The target is an IDEAL domain-containing protein from Bacillales, possibly just one domain of it.

Target sequence: MEWPNFYSNTYGTNNQQVSGLLSEMLIDEQVRLYRKRTLYQEIDEALAEKDKERFLVLTNELREIMAYEAT

Starting minibinder sequence: SRKEEIELLKIQHKNLAKYALRKVKDPKKRKEIENSIRKVSIAVHLSEKEGKLSEKTLEKILKEQVDKLWKILN

The two are predicted to dock like this:
């Protein structure tokens, strides 16, 4: 029995674990995309208010998101 | 790190320049913004693609251009 149900069961279990991990990754990606969109709006607001400190904080947060996307 | 600071400054400059071109209508100031964009583009290329500009110099140029855009907006 070179490829028993036992391997199939292990493979099936791994597929369910991978599917759950893939769902979590998809959700995390959507959260990042939503935050990135709102970041651009908030950066615009900071610039309109001439709030340099808030601009620096927000642009650093945007850099962090973009750095993660590059991995 | 210096690479992280450079990436932050690039983001800051791009967002400032985009905002400035939307709000500033004076043709002379718009030309200054466009020149800033061109200078940063060239500096980044010379540093990252050709290795002809040190990262220290690139960071200095980016800081100067970010400051320039803030002055144009104020």
């Amino acid at each position: 029995m070179e490829w028993p149900n036992f391997y199939s069961n292990t493979y099936g279990t791994n597929n369910q674990q991978v599917s759950g991990l893939l769902s979590e990754m998809l959700i995390d990606e959507q959260v990042r995309l939503y935050r990135k969109r709102t970041l651009y709006q908030e950066i615009d607001e900071a610039l309109a208010e001439k709030d340099k400190e808030r601009f620096l904080v927000l642009t650093n947060e945007l850099r962090e998101i973009m750095a993660y996307e590059a991995t | 790190s210096r690479k992280e600071e450079i990436e932050l400054l690039k983001i800051q400059h791009k967002n400032l320049a985009k905002y400035a071109l939307r709000k500033v209508k004076d043709p002379k100031k718009r030309k200054e913004i466009e020149n800033s964009i061109r200078k940063v583009s060239i500096a980044v290329h010379l540093s990252e693609k050709e290795g002809k500009l040190s990262e220290k110099t690139l960071e200095k140029i980016l800081k100067e251009q970010v400051d320039k855009l803030w002055k144009i907006l104020n």

Every structure and binding outcome here is a computed prediction, and nothing has been measured.

Q: Suppose the starting design, the first parent, acquires H45E. Which way is binding predicted to move?

A: Probably nowhere. Binder His45 sits on helix 2 with no stable target contact, and glutamate makes none either, so the new negative charge has no partner across the interface. The parent is kept.

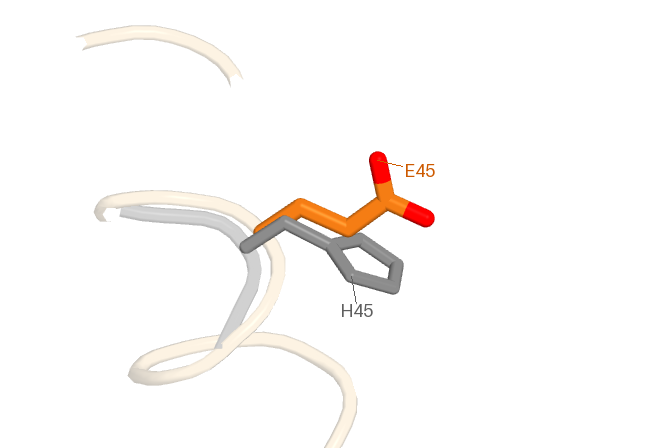
H45E, with the old side chain in gray and the new in orange; target residues, blue in other close-ups, are too distant to appear. Dashes in these pictures mark polar contacts in a single prediction; the text goes by what most predictions agree on, which may be fewer bonds.

Q: In which direction does the computed affinity move with E7Q?

A: It stays about level, and the parent stands. Binder Glu7, on helix 1, rests against target Arg63, as does glutamine. The two are similar in size, which suggests that this contact does not need the negative charge.

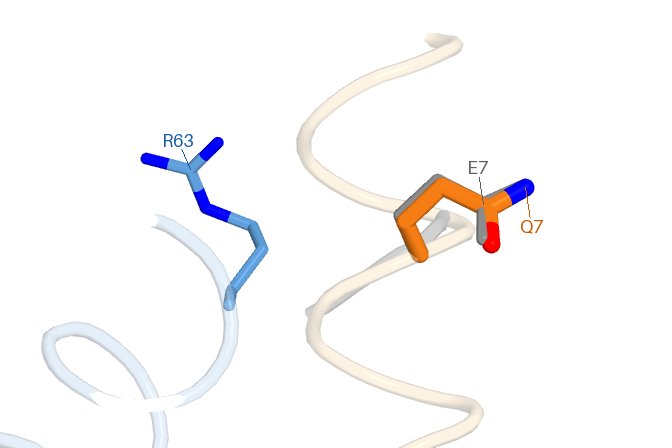
E7Q beside target Arg63.

Q: What consequence does L8A/Y19H have for modelled binding?

A: It becomes far weaker, and the mutant is dropped. On the parent's helix 1, Leu8 lies against target Thr59, Asn60 and Arg63, while binder Tyr19 meets target Asp44 and Leu47. The mutant cannot be placed reliably on the target. Both replacements are smaller and may give up packing, but their effects cannot be separated.

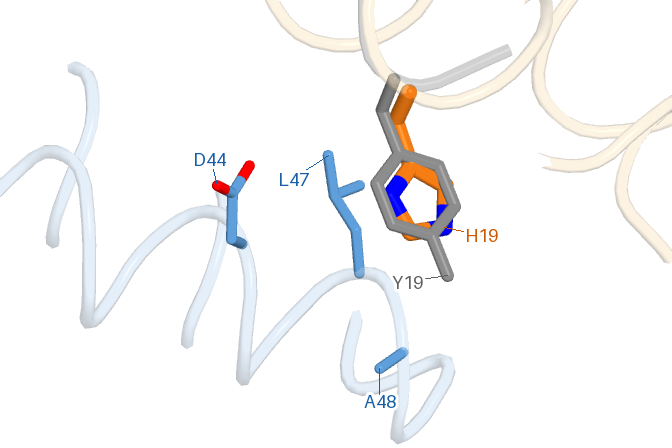
Y19H with target Asp44, Leu47 and Ala48.

Q: Is the S41K/D67N mutant predicted to bind more strongly?

A: No, it appears comparable, so the parent remains. Binder position 41, on helix 2, has no lasting target contact as serine or lysine. Binder Asp67, on helix 3, only grazes target Lys52, and losing that touch with asparagine seems to cost little.

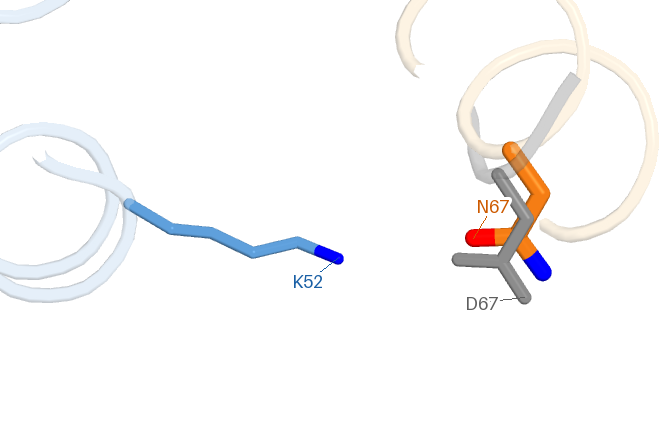
D67N near target Lys52.

Q: If the binder carried Q12Y/N74Y, would its predicted binding get stronger?

A: No, it would stay about the same. Binder Gln12, on helix 1, contacts target Phe55 and hydrogen-bonds to Thr59. Tyrosine loses the bond but touches both residues and Leu56. At the binder's tail, Asn74 brushes target Lys50, whereas Tyr74 settles against it and hydrogen-bonds to the target's Leu47 backbone. Meanwhile, binder Leu8 loses target Arg63, and binder Asn15 loses target Ile43. Gains and losses may cancel, and neither substitution is kept.

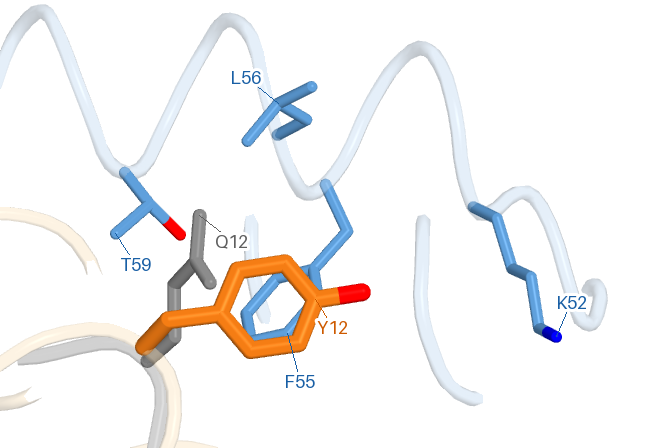
Q12Y among target Lys52, Phe55, Leu56 and Thr59.

Q: Before E34I/E55D goes on an order sheet, is it expected to hurt binding?

A: No, it is predicted to help, and this mutant becomes the parent. Binder positions 34, on helix 2, and 55, on helix 3, make no persistent target contact before or after. The contacts do not explain the gain, and neither substitution can be credited alone.

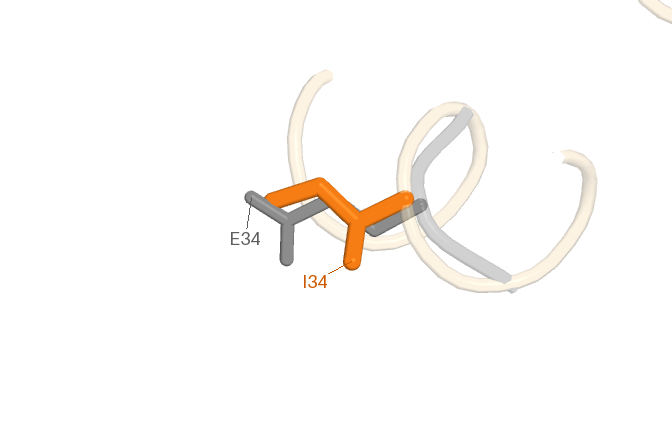
E34I, with no target residue near enough to draw.

Q: If this parent acquires L8Q/I11Y, which way would modelled binding move?

A: Most likely far downward, so both are discarded. Binder Ile11, on helix 1, nestles against target Thr59, Leu62, Arg63 and Met66, next to the patch covered by binder Leu8. No dependable bound arrangement emerges for the mutant. A polar amide at 8 may pack poorly, or a bulky ring at 11 may crowd the site.

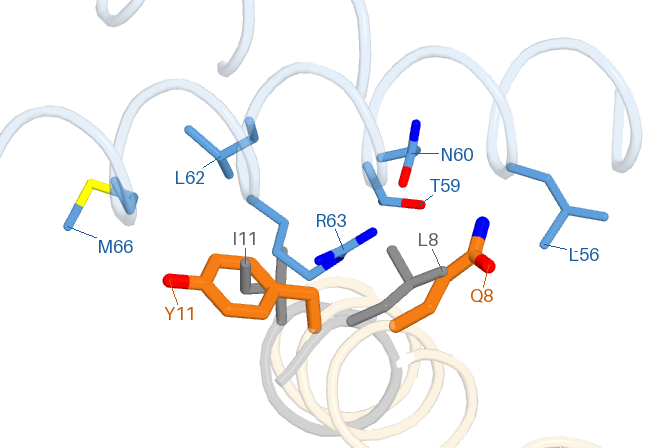
L8Q/I11Y with target Leu56, Thr59, Asn60, Leu62, Arg63 and Met66.

Q: Where does predicted affinity go with N15D/L73R?

A: Downward, and the parent stays. On binder helix 1, Asp15 touches target Ile43 as Asn15 does, but puts a charge beside that hydrophobic side chain. On helix 3, binder Leu73 has a backbone hydrogen bond to target Lys50, while Arg73 merely skims target Leu47, Ala48 and Lys50. Either change could account for the decline, which comes despite added packing of binder Tyr19 on target Asp44 and binder Asn74 on target Lys50.

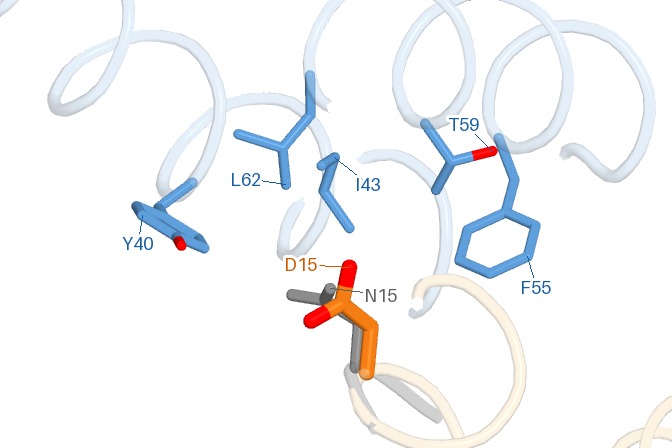
N15D with target Tyr40, Ile43, Phe55, Thr59 and Leu62.

Q: What does I11D do to computed binding?

A: It makes it far weaker, and the mutant is rejected. Binder Ile11 fits against target Thr59, Leu62, Arg63 and Met66, whereas aspartate leaves the binder's placement uncertain. This lone substitution shows that position 11 matters in its own right, probably because a short, charged side chain is costly to bury against leucine and methionine, even with an arginine nearby.

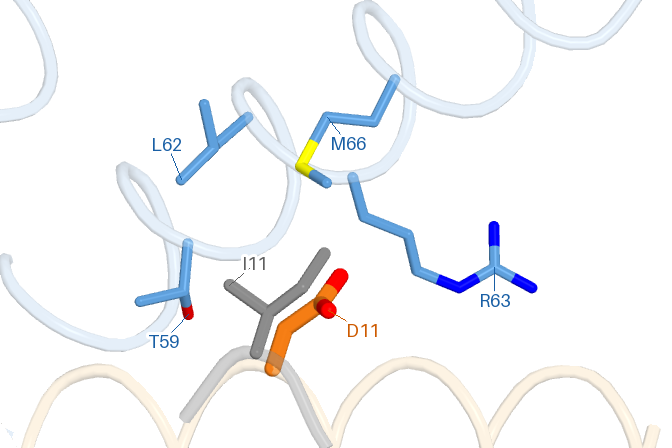
I11D facing target Thr59, Leu62, Arg63 and Met66.

Q: Is N15F/E64T predicted to tighten binding?

A: No, it looks comparable and is not carried forward. Binder Asn15 touches only target Ile43, while phenylalanine also reaches Tyr40, Phe55 and Leu62. Binder position 64, on helix 3, has no regular target contact either way. A ring seems suited to this hydrophobic patch, yet broader contact does not guarantee a better prediction.

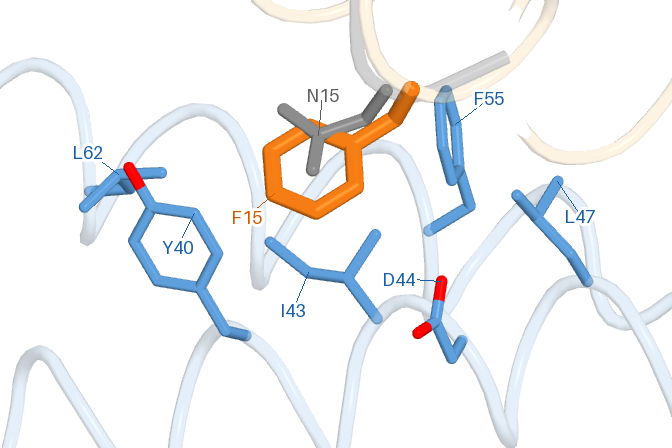
N15F with target Tyr40, Ile43, Asp44, Leu47, Phe55 and Leu62.

Q: Would a binder carrying H45E/T57E be expected to bind more strongly?

A: Yes, predicted binding gets stronger, and the pair joins E34I/E55D in the parent. Neither binder position 45, on helix 2, nor 57, on helix 3, engages the target steadily before or after, so the contacts offer no explanation. H45E alone is neutral in the starting design, which hints at a role for T57E, but the background differs and T57E is not isolated.

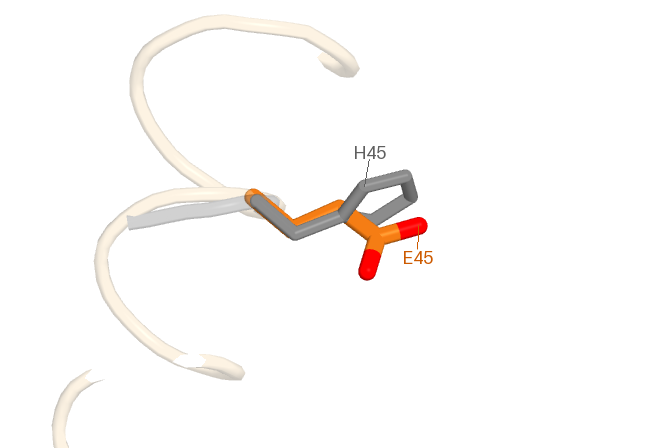
H45E, with no target residue within drawing range.

Q: Should someone ordering E4L/L16W expect binding to suffer?

A: Yes, predicted binding suffers badly, and the parent is retained. On binder helix 1, Glu4 lightly touches target Arg63, and binder Leu16 sits against target Leu47 and Phe55. The mutant has no trustworthy bound structure. Tryptophan may be too large for the leucine's space, although a contribution from E4L cannot be excluded.

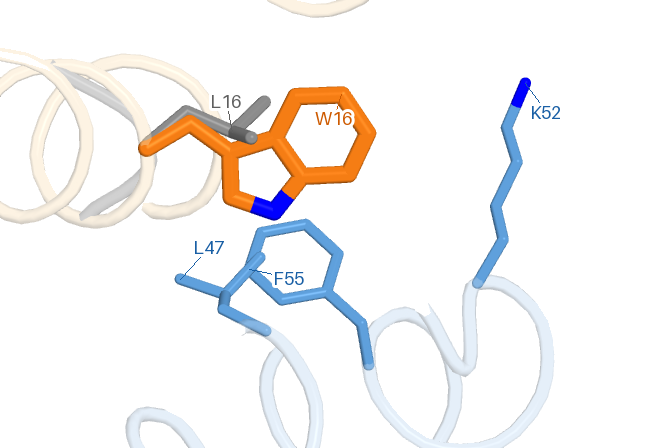
L16W laid onto the parent's pose, with target Leu47, Lys52 and Phe55.

Q: Imagine the parent gains I11T/Q12E. In which direction would computed binding move?

A: Most likely steeply downward, and neither is adopted. The bound position becomes uncertain. Threonine offers target Leu62 and Met66 less hydrophobic surface than binder Ile11. Glutamate brings a charge beside target Phe55 and might disturb the hydrogen bond from binder Gln12 to target Thr59. Either or both could be responsible.

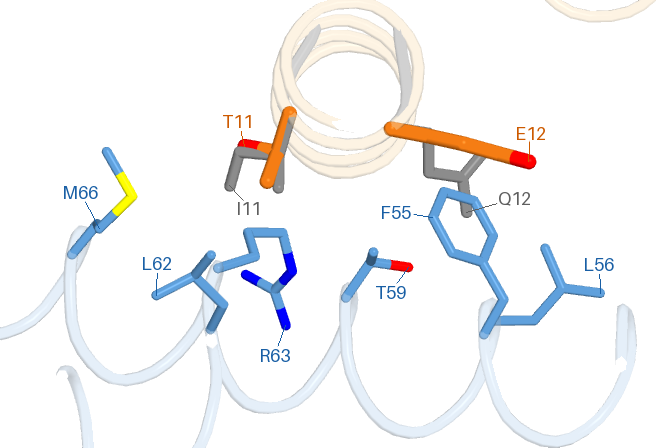
I11T/Q12E laid onto the parent's pose, with target Phe55, Leu56, Thr59, Leu62, Arg63 and Met66.

Q: Which way does modelled affinity shift with L16A/Y19V?

A: Far downward, so the parent continues. Binder Leu16 and Tyr19 both lean on target Leu47, and also reach target Phe55 and Asp44, respectively. With both shortened, no convincing complex is predicted. Losing cover over this largely hydrophobic patch is a plausible cause, though each substitution's share is unknown.

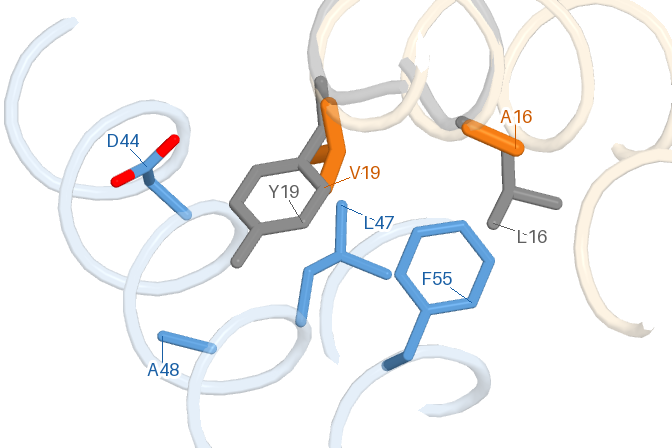
L16A/Y19V laid onto the parent's pose, with target Asp44, Leu47, Ala48 and Phe55.

Q: What effect does N15M/Y19M have on predicted binding?

A: Essentially none, and the parent is unchanged. Binder Met15 keeps target Ile43 and adds Tyr40, while binder Met19 preserves tyrosine's contacts with target Asp44 and Leu47. Target Lys50 gains packing from binder Asn74 but loses its hydrogen bond to the backbone of binder Leu73. A long nonpolar side chain can apparently stand in for the ring at 19, at least alongside Met15.

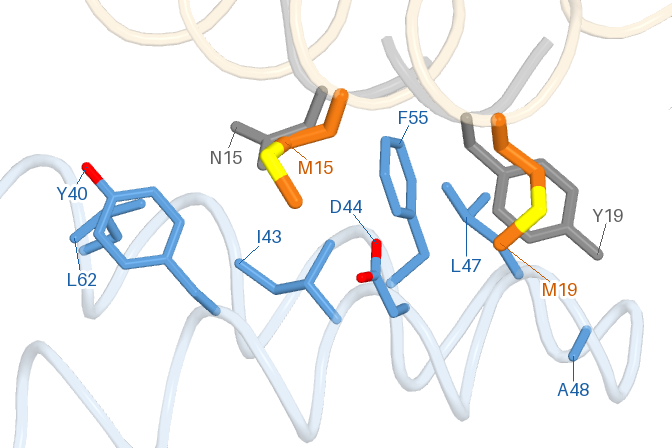
N15M/Y19M with target Tyr40, Ile43, Asp44, Leu47, Ala48, Phe55 and Leu62.

Q: Does the L8W/Y19R mutant bind more strongly in the predictions?

A: No, it appears to bind far more weakly and is abandoned. In the parent, Leu8 covers target Thr59, Asn60 and Arg63, and binder Tyr19 covers target Asp44 and Leu47, but how the mutant sits is unclear. Tryptophan may be too bulky at 8, or arginine's charge may suit Leu47 poorly despite the nearby Asp44.

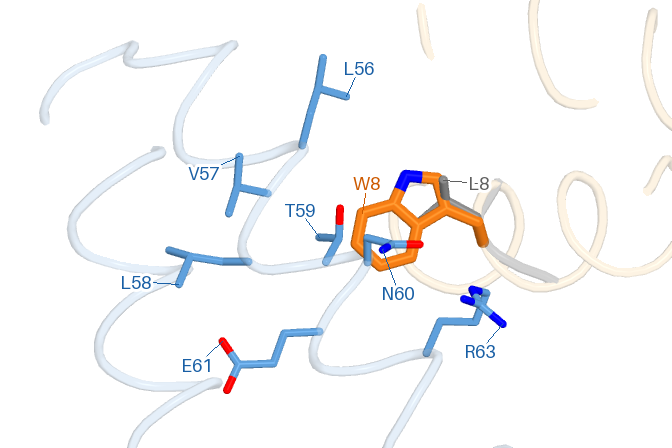
L8W laid onto the parent's pose, with target residues including Leu56, Thr59, Asn60 and Arg63.

Q: If the binder carried V44T/D67N, would its modelled binding strengthen?

A: No, it would stay similar, and the mutant is set aside. Binder position 44, on helix 2, lacks a consistent target contact as valine or threonine. Binder position 67 only brushes target Lys52 as either aspartate or asparagine, again suggesting that its charge matters little.

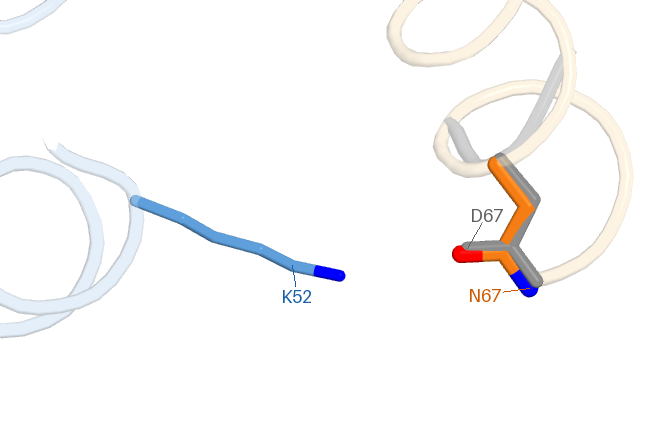
D67N beside target Lys52.

Q: Before Y19N is ordered, is it predicted to hurt binding?

A: Yes, severely, so the parent keeps its tyrosine. Binder Tyr19 spans target Asp44 and Leu47, while asparagine yields no reliable complex. This single substitution isolates position 19. Asparagine is probably too short and polar to cover Leu47, consistent with methionine being tolerated and with the losses in mutants carrying histidine, valine or arginine here.

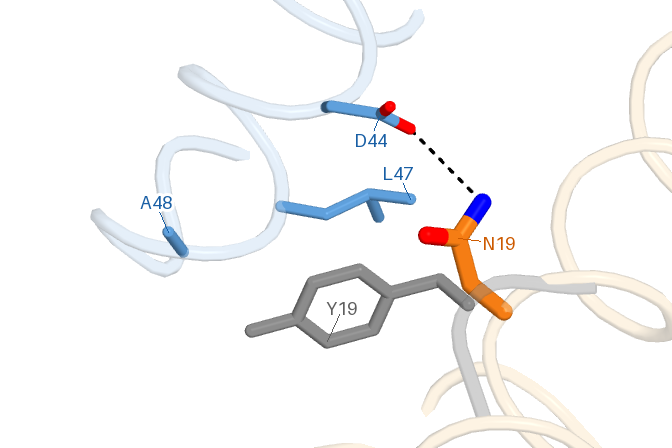
Y19N with target Asp44, Leu47 and Ala48.

Q: Suppose the parent acquires N15I. Which way would predicted binding move?

A: Most likely upward, and this mutant becomes the parent. Binder Ile15 keeps asparagine's contact with target Ile43 and adds Tyr40. The gain comes even though binder Ile11 loses target Thr59, binder Leu16 loses target Leu47, and binder Leu73 loses its backbone hydrogen bond to target Lys50. Phenylalanine and methionine also reach Tyr40 without improving the prediction, so isoleucine's compact, branched shape may matter, though their accompanying substitutions could mask a benefit.

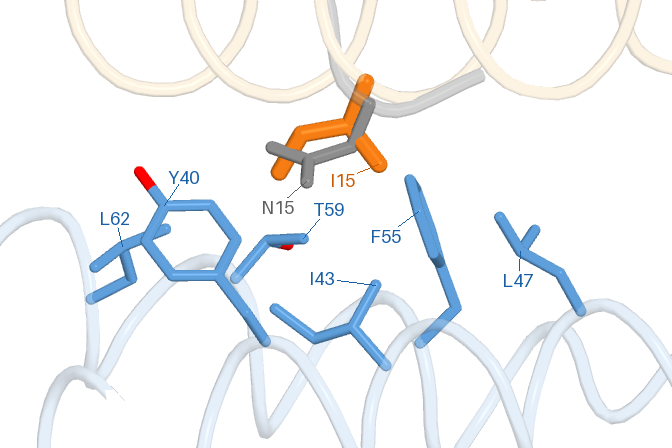
N15I with target Tyr40, Ile43, Leu47, Phe55, Thr59 and Leu62.

The best design overall carries N15I/E34I/H45E/E55D/T57E. It is predicted to bind far better than the starting design, with a confidently modelled interface.

Final minibinder sequence: SRKEEIELLKIQHKILAKYALRKVKDPKKRKEIINSIRKVSIAVELSEKEGKLSDKELEKILKEQVDKLWKILN

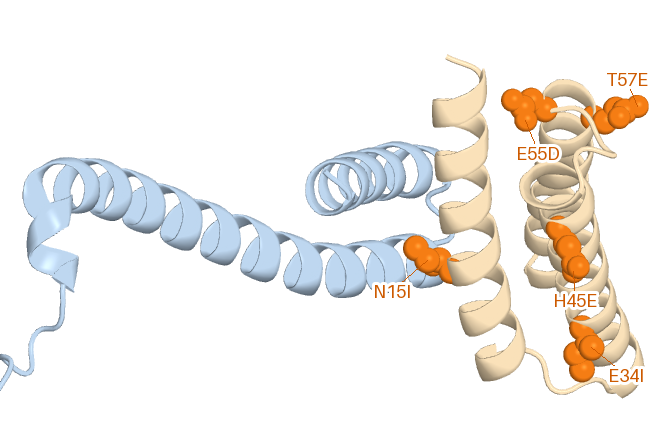
The whole final complex, with the target in pale blue, the binder in pale orange and the side chains that differ from the start as orange spheres.

Against this target, the predictions favor a largely hydrophobic face on binder helix 1. They favor isoleucine at 11 against target Leu62, Arg63 and Met66, isoleucine at 15 against target Tyr40 and Ile43, and tyrosine, or perhaps methionine, at 19 over target Asp44 and Leu47. Leucine seems the preferred size at binder positions 8 and 16, although that evidence comes only from double mutants. Around this core, binder Gln12 hydrogen-bonds to target Thr59, binder Arg22 forms a salt bridge with target Asp44, and binder Trp70 rests against target Leu47, Lys52 and Phe55, with Arg22 and Trp70 untested by substitution.

The predictions disfavor short polar or charged side chains at 11 and 19 and, less certainly, much smaller or larger ones at 8 and 16 or a negative charge at 15. They also favor keeping E34I/E55D and H45E/T57E, for reasons the interface contacts do not reveal.